# Mutants of a minibinder designed against a DUF1698 domain-containing protein

The target was a DUF1698 domain-containing protein from Candidatus Poseidoniales.

Target sequence: MDVSPDNVGEFDVVMFLGVLYHLQDPMAGLRVAASVCKELLIIETVVDDLHRWKPSMVYYPGDSLNEDDTNYWAPNVAAMKGMLKDLGFSKVDVVYPVRPWIRYSFPVRFAASLKAMLTRRGPFSQTINQGRMSFHARR

Starting binder sequence: MKKKREERELKEFKYILKRVKEILKELKNGGKDYKRTLVMFMNPKGKRPIGIPVTPPDKDKIEAALEAVKKKMGKSLKSSKRRKRLIDFLKKLL

Backbone model:
Amino acid sequence: MDVSPDNVGEFDVVMFLGVLYHLQDPMAGLRVAASVCKELLIIETVVDDLHRWKPSMVYYPGDSLNEDDTNYWAPNVAAMKGMLKDLGFSKVDVVYPVRPWIRYSFPVRFAASLKAMLTRRGPFSQTINQGRMSFHARR
Amino acid sequence: MKKKREERELKEFKYILKRVKEILKELKNGGKDYKRTLVMFMNPKGKRPIGIPVTPPDKDKIEAALEAVKKKMGKSLKSSKRRKRLIDFLKKLL
């Protein structure tokens, strides 16, 4: 990582958008972001395993995620919250999409998965459990 | 395959830039005086993110820097040297 408190100092807000799933070691990347963050860490990432209430991380070997071999990991919501709490953020909110319980409810995920299948954007089973979320983590 | 990968990388970068602009606007409208913001990007050729310091009170410089990043990344996702020069240019603006 090129970013550390010694290099760039500390920031009130750190935006970590579209970074997490490209990292082979996502916890190391999060630790760097947390180390320079005073108050608010904003993370936007692909999430997966949305059907699980227990924390999990999905690994994508090769190009199995969107035919792109630079995608390695995605958390579910519980895992993302757990990792951020371990890094010292006491409050973690999902702020995108608005009303995540509706947007990732089974009927909405089913409809989105069917649309993705019909437009050849991905297999049904992968799409129904997968999404994209933005988290606000506060100290 | 290169062309398809470059198109995906450009599409993702354009989306991230849009999200950065939206979030900066939300932070400013929220009335909280955030002095220093770091925007981290993924380096497509490397495995490490790049950080760009952003100072919200200087909005015109922020917008110019973000548009220059968009223009440069749209033209040259093939060269990490060009990305580094662009980041150095942005640091001078911010």

All structures, and every verdict on whether a mutation strengthened, weakened or preserved binding, were computed rather than measured.

## 1. Ile16→Leu and Arg36→Tyr

Ile16, in the binder's first helix, lay against target Leu17. Arg36, in its first strand, touched target Phe11 and hydrogen-bonded to the backbone of target Val8 and Glu10. The mutations loosened the binder's predicted hold, and the starting design remained the parent sequence. Leu16 kept Leu17 and reached target Gly18. Tyr36 preserved the main-chain strand pairing but lost the bonds to Val8 and Glu10, which may explain the decline.

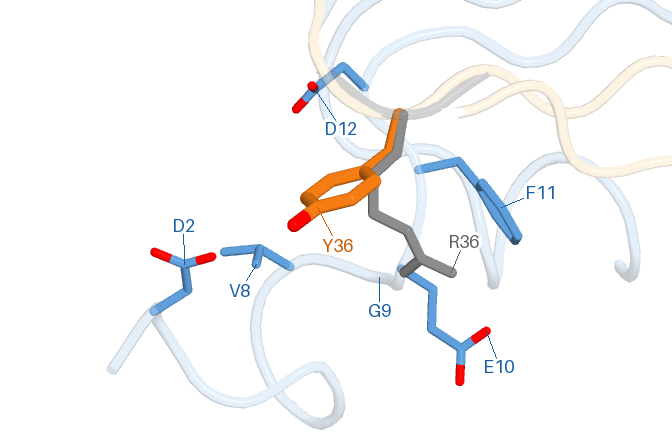
Arg36→Tyr beside target Val8, Glu10, Phe11 and Asp12, with the old side chain gray, the new one orange and target residues blue. Here and below, any dashes link polar atoms that lie close in one sampled model; a bond that most other predictions lack is treated as absent in the text.

## 2. Leu38→Phe and Met42→Ala

Binder strand residue Leu38 contacted target Phe11 and Val14, and loop residue Met42 contacted target Val19, His22 and Leu23. The computed effect on binding was favorable, and this mutant became the parent sequence. Phe38 added target Val3, Val8 and Val36, whereas Ala42 retained only His22. The larger ring probably filled a hydrophobic pocket that leucine had left partly empty, although the mutations were not tested separately.

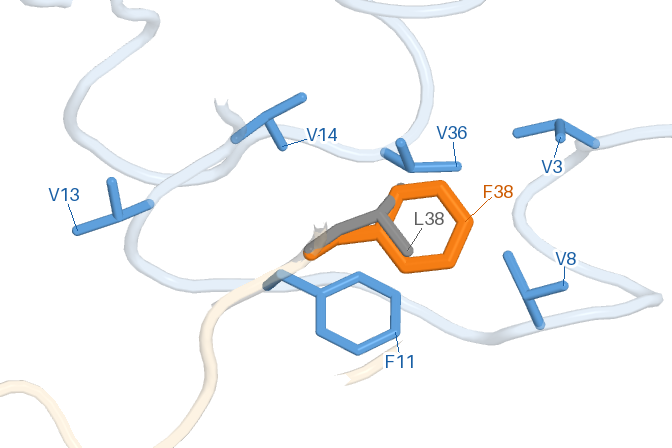
Leu38→Phe among target Val3, Val8, Phe11, Val14 and Val36.

## 3. Arg36→Phe and Pro49→Phe

Arg36 still bonded to the backbone of target Glu10, and binder loop residue Pro49 rested on target Val19 and Leu23. For binding, the mutant was predicted to be inferior to the parent sequence and was set aside. Phe49 additionally reached target Phe16, Gly29 and Val32, but Phe36 lost the Glu10 bond. That loss, or removal of the loop's rigid proline, may have outweighed the added packing.

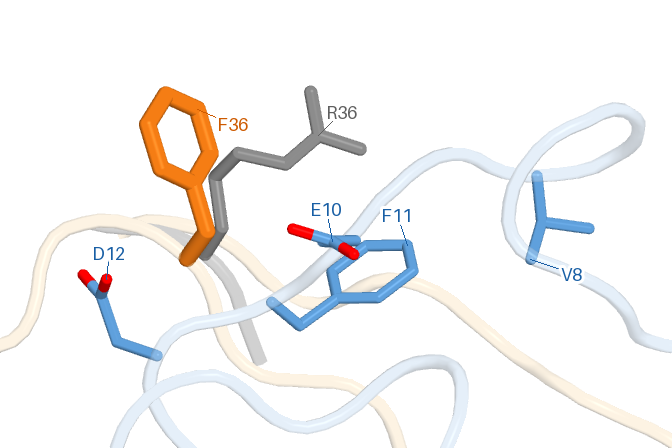
Arg36→Phe near target Val8, Glu10, Phe11 and Asp12.

## 4. Arg8→Glu and Arg36→Asn

Binder helix residue Arg8 formed a salt bridge with target Asp68, while Arg36 bonded to target Glu10. The modelled hold was neither tighter nor looser, so the parent sequence was kept. Glu8 had no stable contact, suggesting that the salt bridge was dispensable. Asn36 lost Glu10 but hydrogen-bonded through its side chain to the backbone of target Asp12, a possible substitute.

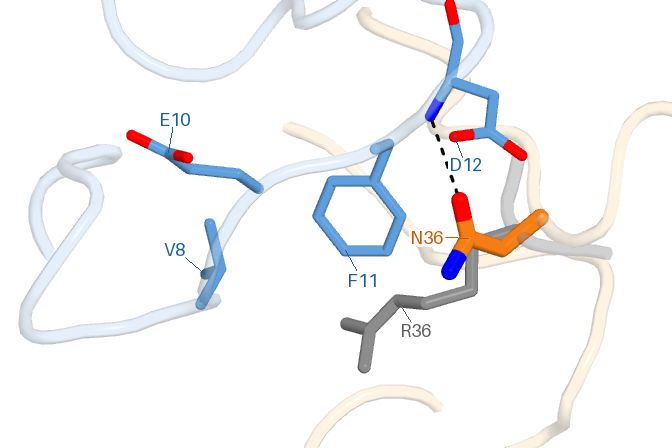
Arg36→Asn alongside target Val8, Glu10, Phe11 and Asp12.

## 5. Thr37→Asn and Ala42→Val

Thr37, in the binder strand, lay against target Val13, and Ala42 against target His22. The predicted effect on binding was unfavorable, and neither mutation was retained. Asn37 only grazed the target. Val42 gained target Leu23, but binder Pro49 lost Leu23 and Val19. Polar asparagine may have suited the nonpolar surface poorly, or valine may have displaced the proline.

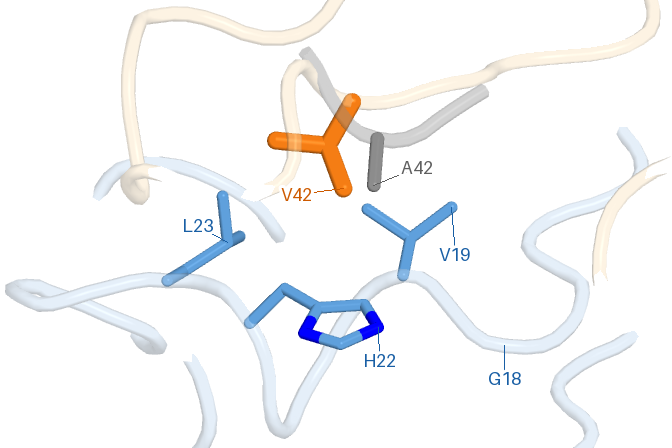
Ala42→Val near target Val19, His22 and Leu23.

## 6. Glu12→Trp and Arg19→Phe

In the binder helix, Glu12 hydrogen-bonded to target Tyr21 and His22, and Arg19 formed a salt bridge with target Glu44. The mutant was computed to be far inferior to the parent sequence as a binder and was discarded. It could not be placed reliably on the target, so its contacts were unknown. Replacing both charged residues with bulky aromatics plausibly removed polar anchors and crowded the helix.

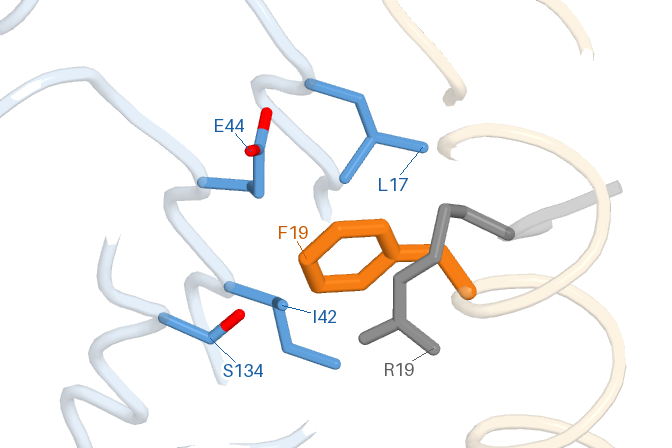
Arg19→Phe with target Leu17, Ile42, Glu44 and Ser134.

## 7. Glu12→Gln and Tyr15→Trp

Glu12 bonded to target Tyr21 and His22, and Tyr15, a helical turn away, to target Glu44. The predicted grip was essentially unchanged, and the parent sequence stood. Gln12 kept only the His22 bond. Trp15 exchanged its hydrogen bond for packing against target Leu17, Glu44 and Arg132. The broader ring may have offset the lost bonds, and position 12 apparently did not require a charge.

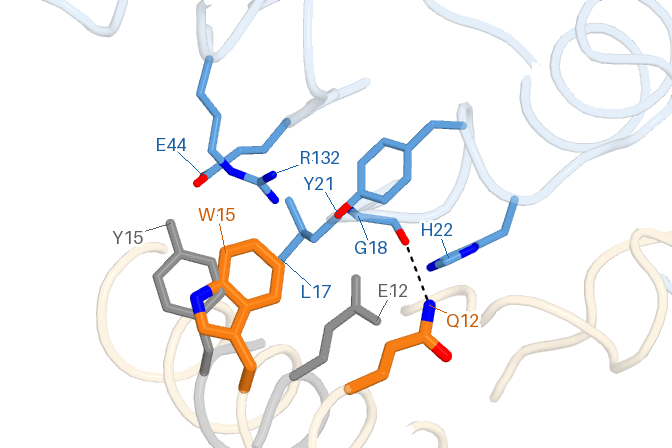
Tyr15→Trp and Glu12→Gln near target Leu17, Tyr21, His22, Glu44 and Arg132.

## 8. Val39→Leu and Pro53→Met

Val39, in the binder's first strand, touched target Met15, and Pro53, in its second, touched target Phe11. The computed effect on binding was adverse, and the mutant was dropped. Leu39 kept Met15, but Met53 made no lasting contact and binder Phe38 lost target Val36. The compact proline may have helped seal the hydrophobic patch, though leucine could also have shifted the strand.

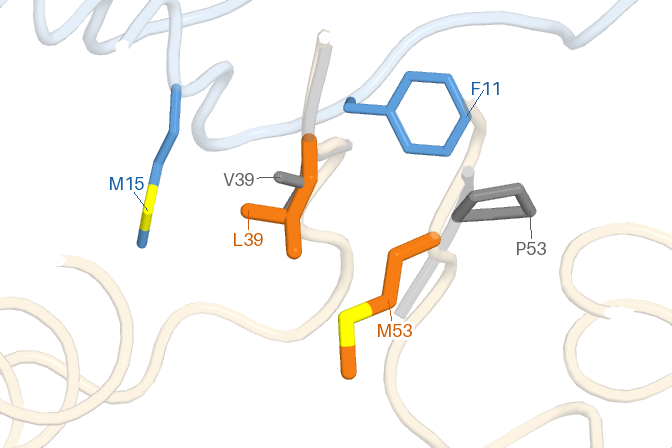
Val39→Leu and Pro53→Met with target Phe11 and Met15.

## 9. Thr37→Tyr and Lys45→Thr

Thr37 contacted target Val13, whereas binder loop residue Lys45 had no persistent partner. In predicted binding, the mutant was superior to the parent sequence and replaced it. Tyr37 stayed on Val13, and the backbones of binder Thr45 and Gly46 now hydrogen-bonded to target Gln24. Binder Pro49 left target Val19 and Leu23, lying instead by Phe16 and Gly29. A better-seated loop was a plausible cause, but neither mutation could be credited alone.

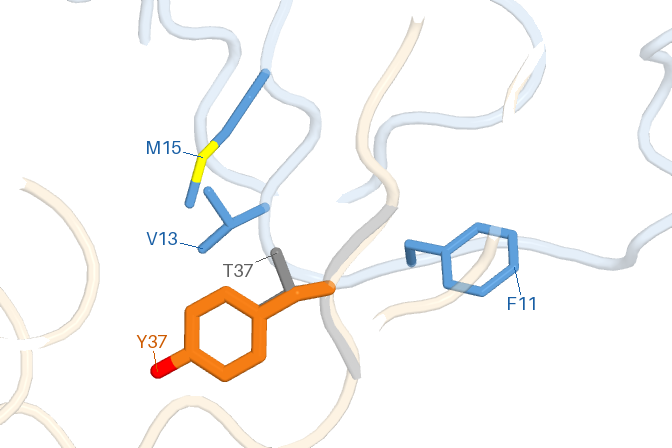
Thr37→Tyr beside target Phe11, Val13 and Met15.

## 10. Glu9→Arg and Lys32→Glu

Binder helix residue Glu9 had no stable contact, and loop residue Lys32 only brushed target Glu39. The modelled hold became looser, so the parent sequence was retained. Arg9 touched target His22 and bonded to Thr70, while Glu32 formed a salt bridge with target Arg138. Binder Arg8, however, lost target Asp68, and binder Leu27 moved from target Val13 to Leu40. These mixed changes did not clearly explain the result.

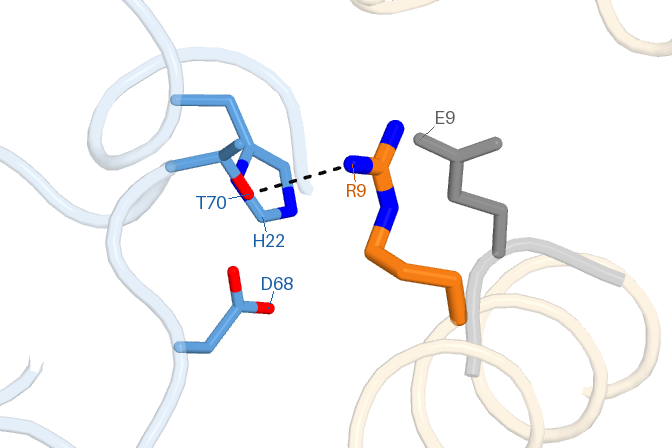
Glu9→Arg near target His22, Asp68 and Thr70.

## 11. Glu9→Arg and Tyr15→Arg

Glu9 lacked a steady partner, and Tyr15 hydrogen-bonded to target Glu44. The effect on binding was predicted to be unfavorable, and the mutant was not kept. Arg9 again reached target His22 and Thr70. Arg15 formed a salt bridge with Glu44 but sat close to target Arg132. Repulsion between like charges may have contributed, though Arg9, common to this mutant and the previous one, was also suspect.

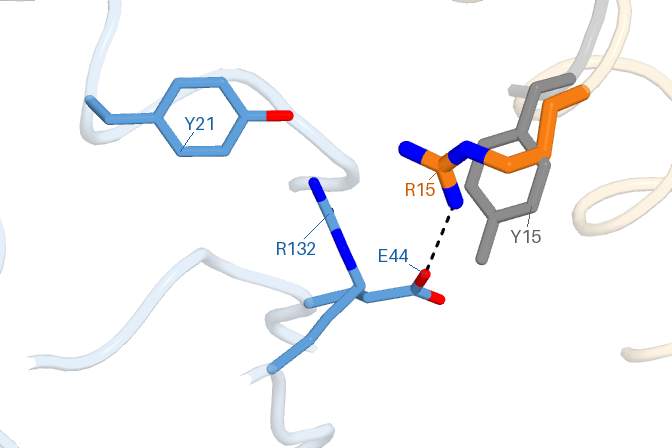
Tyr15→Arg with target Tyr21, Glu44 and Arg132.

## 12. Arg36→Leu and Pro49→Tyr

Arg36 bonded to the backbone of target Glu10, and Pro49 lay against target Phe16 and Gly29. Computed binding was inferior to that of the parent sequence, which was kept. Leu36 lost the Glu10 bond, Tyr49 contacted target Leu23 and Val32 instead, and the loop's bonds to target Gln24 disappeared. The ring may have unseated the loop, while leucine offered no polar group to replace arginine's.

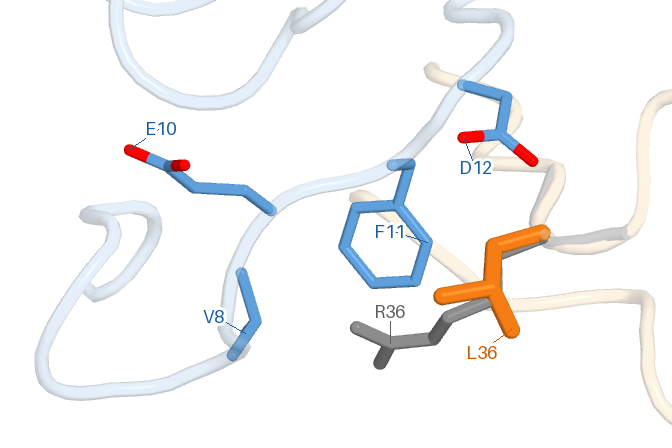
Arg36→Leu next to target Val8, Glu10, Phe11 and Asp12.

## 13. Ile23→Phe and Phe41→Lys

Binder helix residue Ile23 nestled among target Met15, Leu17 and Ile42, while strand residue Phe41 only grazed target Val19. The predicted hold was far looser, and the mutant was rejected. No dependable bound arrangement emerged. Phenylalanine may have overfilled the space at position 23, or lysine at 41 may have disturbed the binder's own hydrophobic packing.

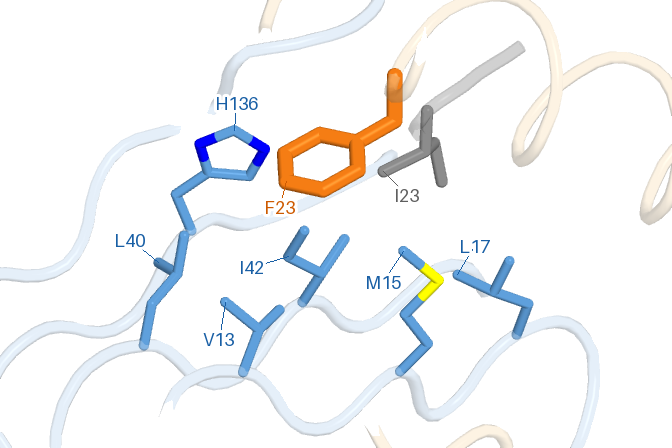
Ile23→Phe among target Val13, Met15, Leu17, Leu40 and Ile42.

## 14. Arg5→Lys and Met40→Tyr

Binder helix residue Arg5 formed a salt bridge with target Asp69, and strand residue Met40 contacted target Val3, Val14, Phe16 and Ala33. The modelled effect on binding was unfavorable, leaving the parent sequence in place. Lys5 preserved the salt bridge. Tyr40 traded Val3 for target Val32 and Val36, and binder Phe38 lost Val14. The rigid ring probably fitted the shared pocket less well than flexible methionine.

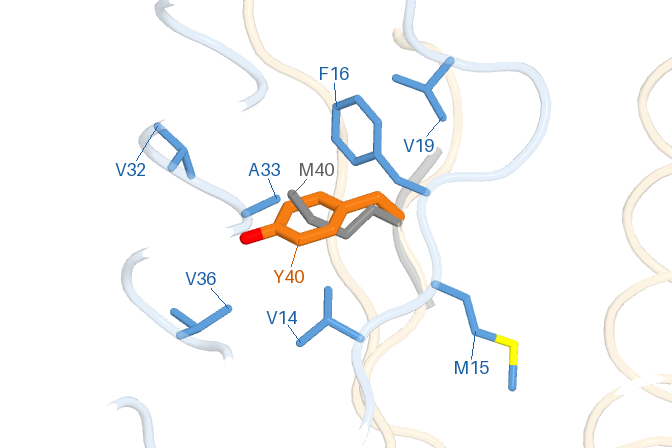
Met40→Tyr among target Val14, Phe16, Val32, Ala33 and Val36.

## 15. Ile16→Leu and Leu24→Asp

On the binder helix, Ile16 touched target Leu17 and Leu24 touched target Met15. The mutant was predicted to bind far worse than the parent sequence and was discarded. Leu16 kept its contact, but Asp24 had no stable partner, and binder Tyr34 and Arg36 lost their respective bonds to target Arg138 and Glu10. A carboxylate on this hydrophobic face was the likelier problem, since Ile16→Leu had accompanied a smaller decline in mutant 1.

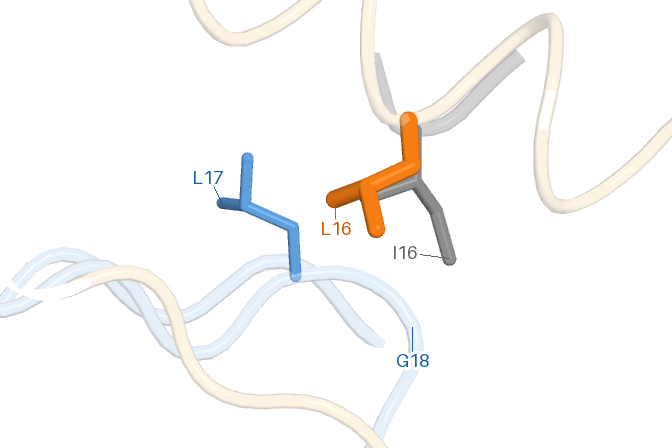
Ile16→Leu beside target Leu17 and Gly18.

## 16. Lys35→Glu and Gly46→Thr

Both binder loop residues bonded through their backbones, Lys35 to target Asp12 and Gly46 to target Gln24. The computed hold weakened, and neither mutation was carried forward. Glu35 kept its bond, whereas Thr46 lost steady contact. Threonine may have disfavored a loop shape accessible to glycine, and an acid near Asp12 may have added a penalty.

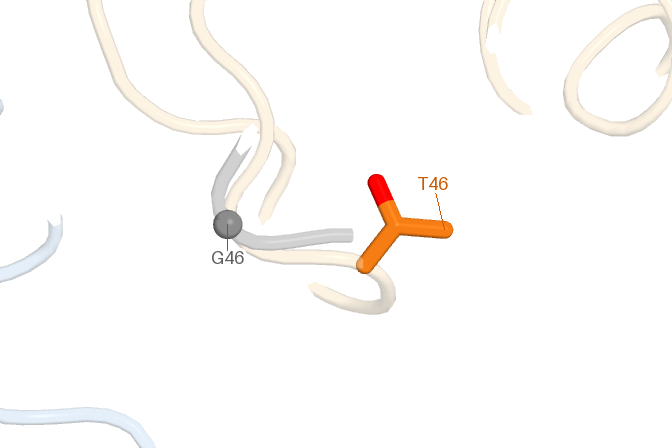
Gly46→Thr, with the old binder laid onto the new pose and no target residue near enough to be drawn.

## 17. Arg5→Gln and Pro49→Phe

Arg5 paired with target Asp69, and Pro49 contacted target Phe16 and Gly29. The predicted effect on binding was unfavorable, and the parent sequence was retained. Gln5 lost the salt bridge. Phe49 spread across target Val3, Val19, Leu23, Gly29 and Val32, but the loop's bonds to target Gln24 vanished, as with Tyr49. Either loss could have outweighed the broader packing.

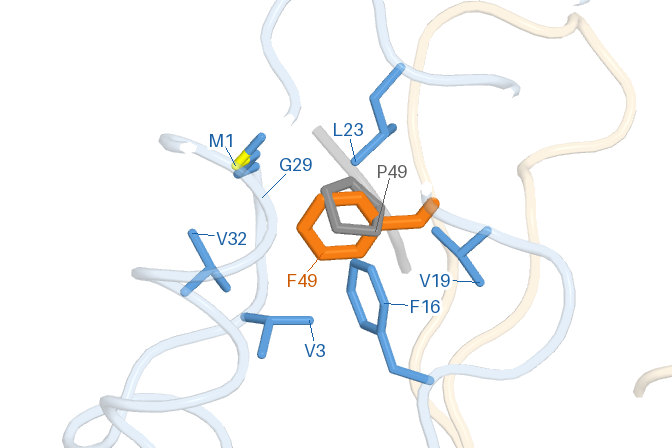
Pro49→Phe among target Val3, Val19, Leu23, Gly29 and Val32.

## Final design and the target's preferences

Mutant 9 was the best overall, carrying Thr37→Tyr, Leu38→Phe, Met42→Ala and Lys45→Thr. It was predicted to bind better than the starting design, with a confidently modelled interface.

Final binder sequence: MKKKREERELKEFKYILKRVKEILKELKNGGKDYKRYFVMFANPTGKRPIGIPVTPPDKDKIEAALEAVKKKMGKSLKSSKRRKRLIDFLKKLL

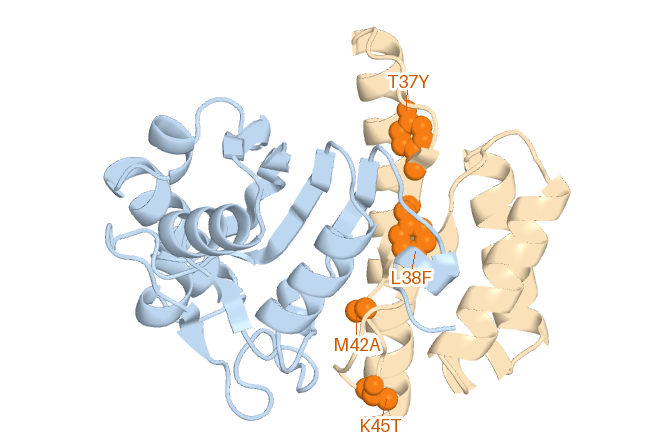
The final complex, with the target pale blue, the binder pale orange and the side chains that differ from the start as orange spheres.

The predictions favored a binder strand paired with target residues 12–15, with phenylalanine at binder position 38 and methionine at 40 filling the adjoining hydrophobic pocket. Aliphatic helix residues at 16, 20, 23, 24 and 27 covered target Val13, Met15, Leu17 and Ile42. Around this core, the favored design placed hydrogen-bonding side chains at binder positions 12 and 36, neutral aromatics at 15 and 37, and arginines at 5 and 19 opposite target Asp69 and Glu44. Its loop used small residues (Ala42, Thr45, Gly46 and Pro49) and bonded to target Gln24 through the backbone.

Because mutations came in pairs, individual assignments remained inferences. The predictions disfavored mutants with arginine at binder position 9 or 15, aromatic or aliphatic residues at 36, tyrosine at 40, threonine at 46 or aromatics at 49, even where contacts increased. The changes most clearly to be avoided were aromatics at both 12 and 19, phenylalanine at 23 with lysine at 41, and the pair that put aspartate at 24 on the hydrophobic face.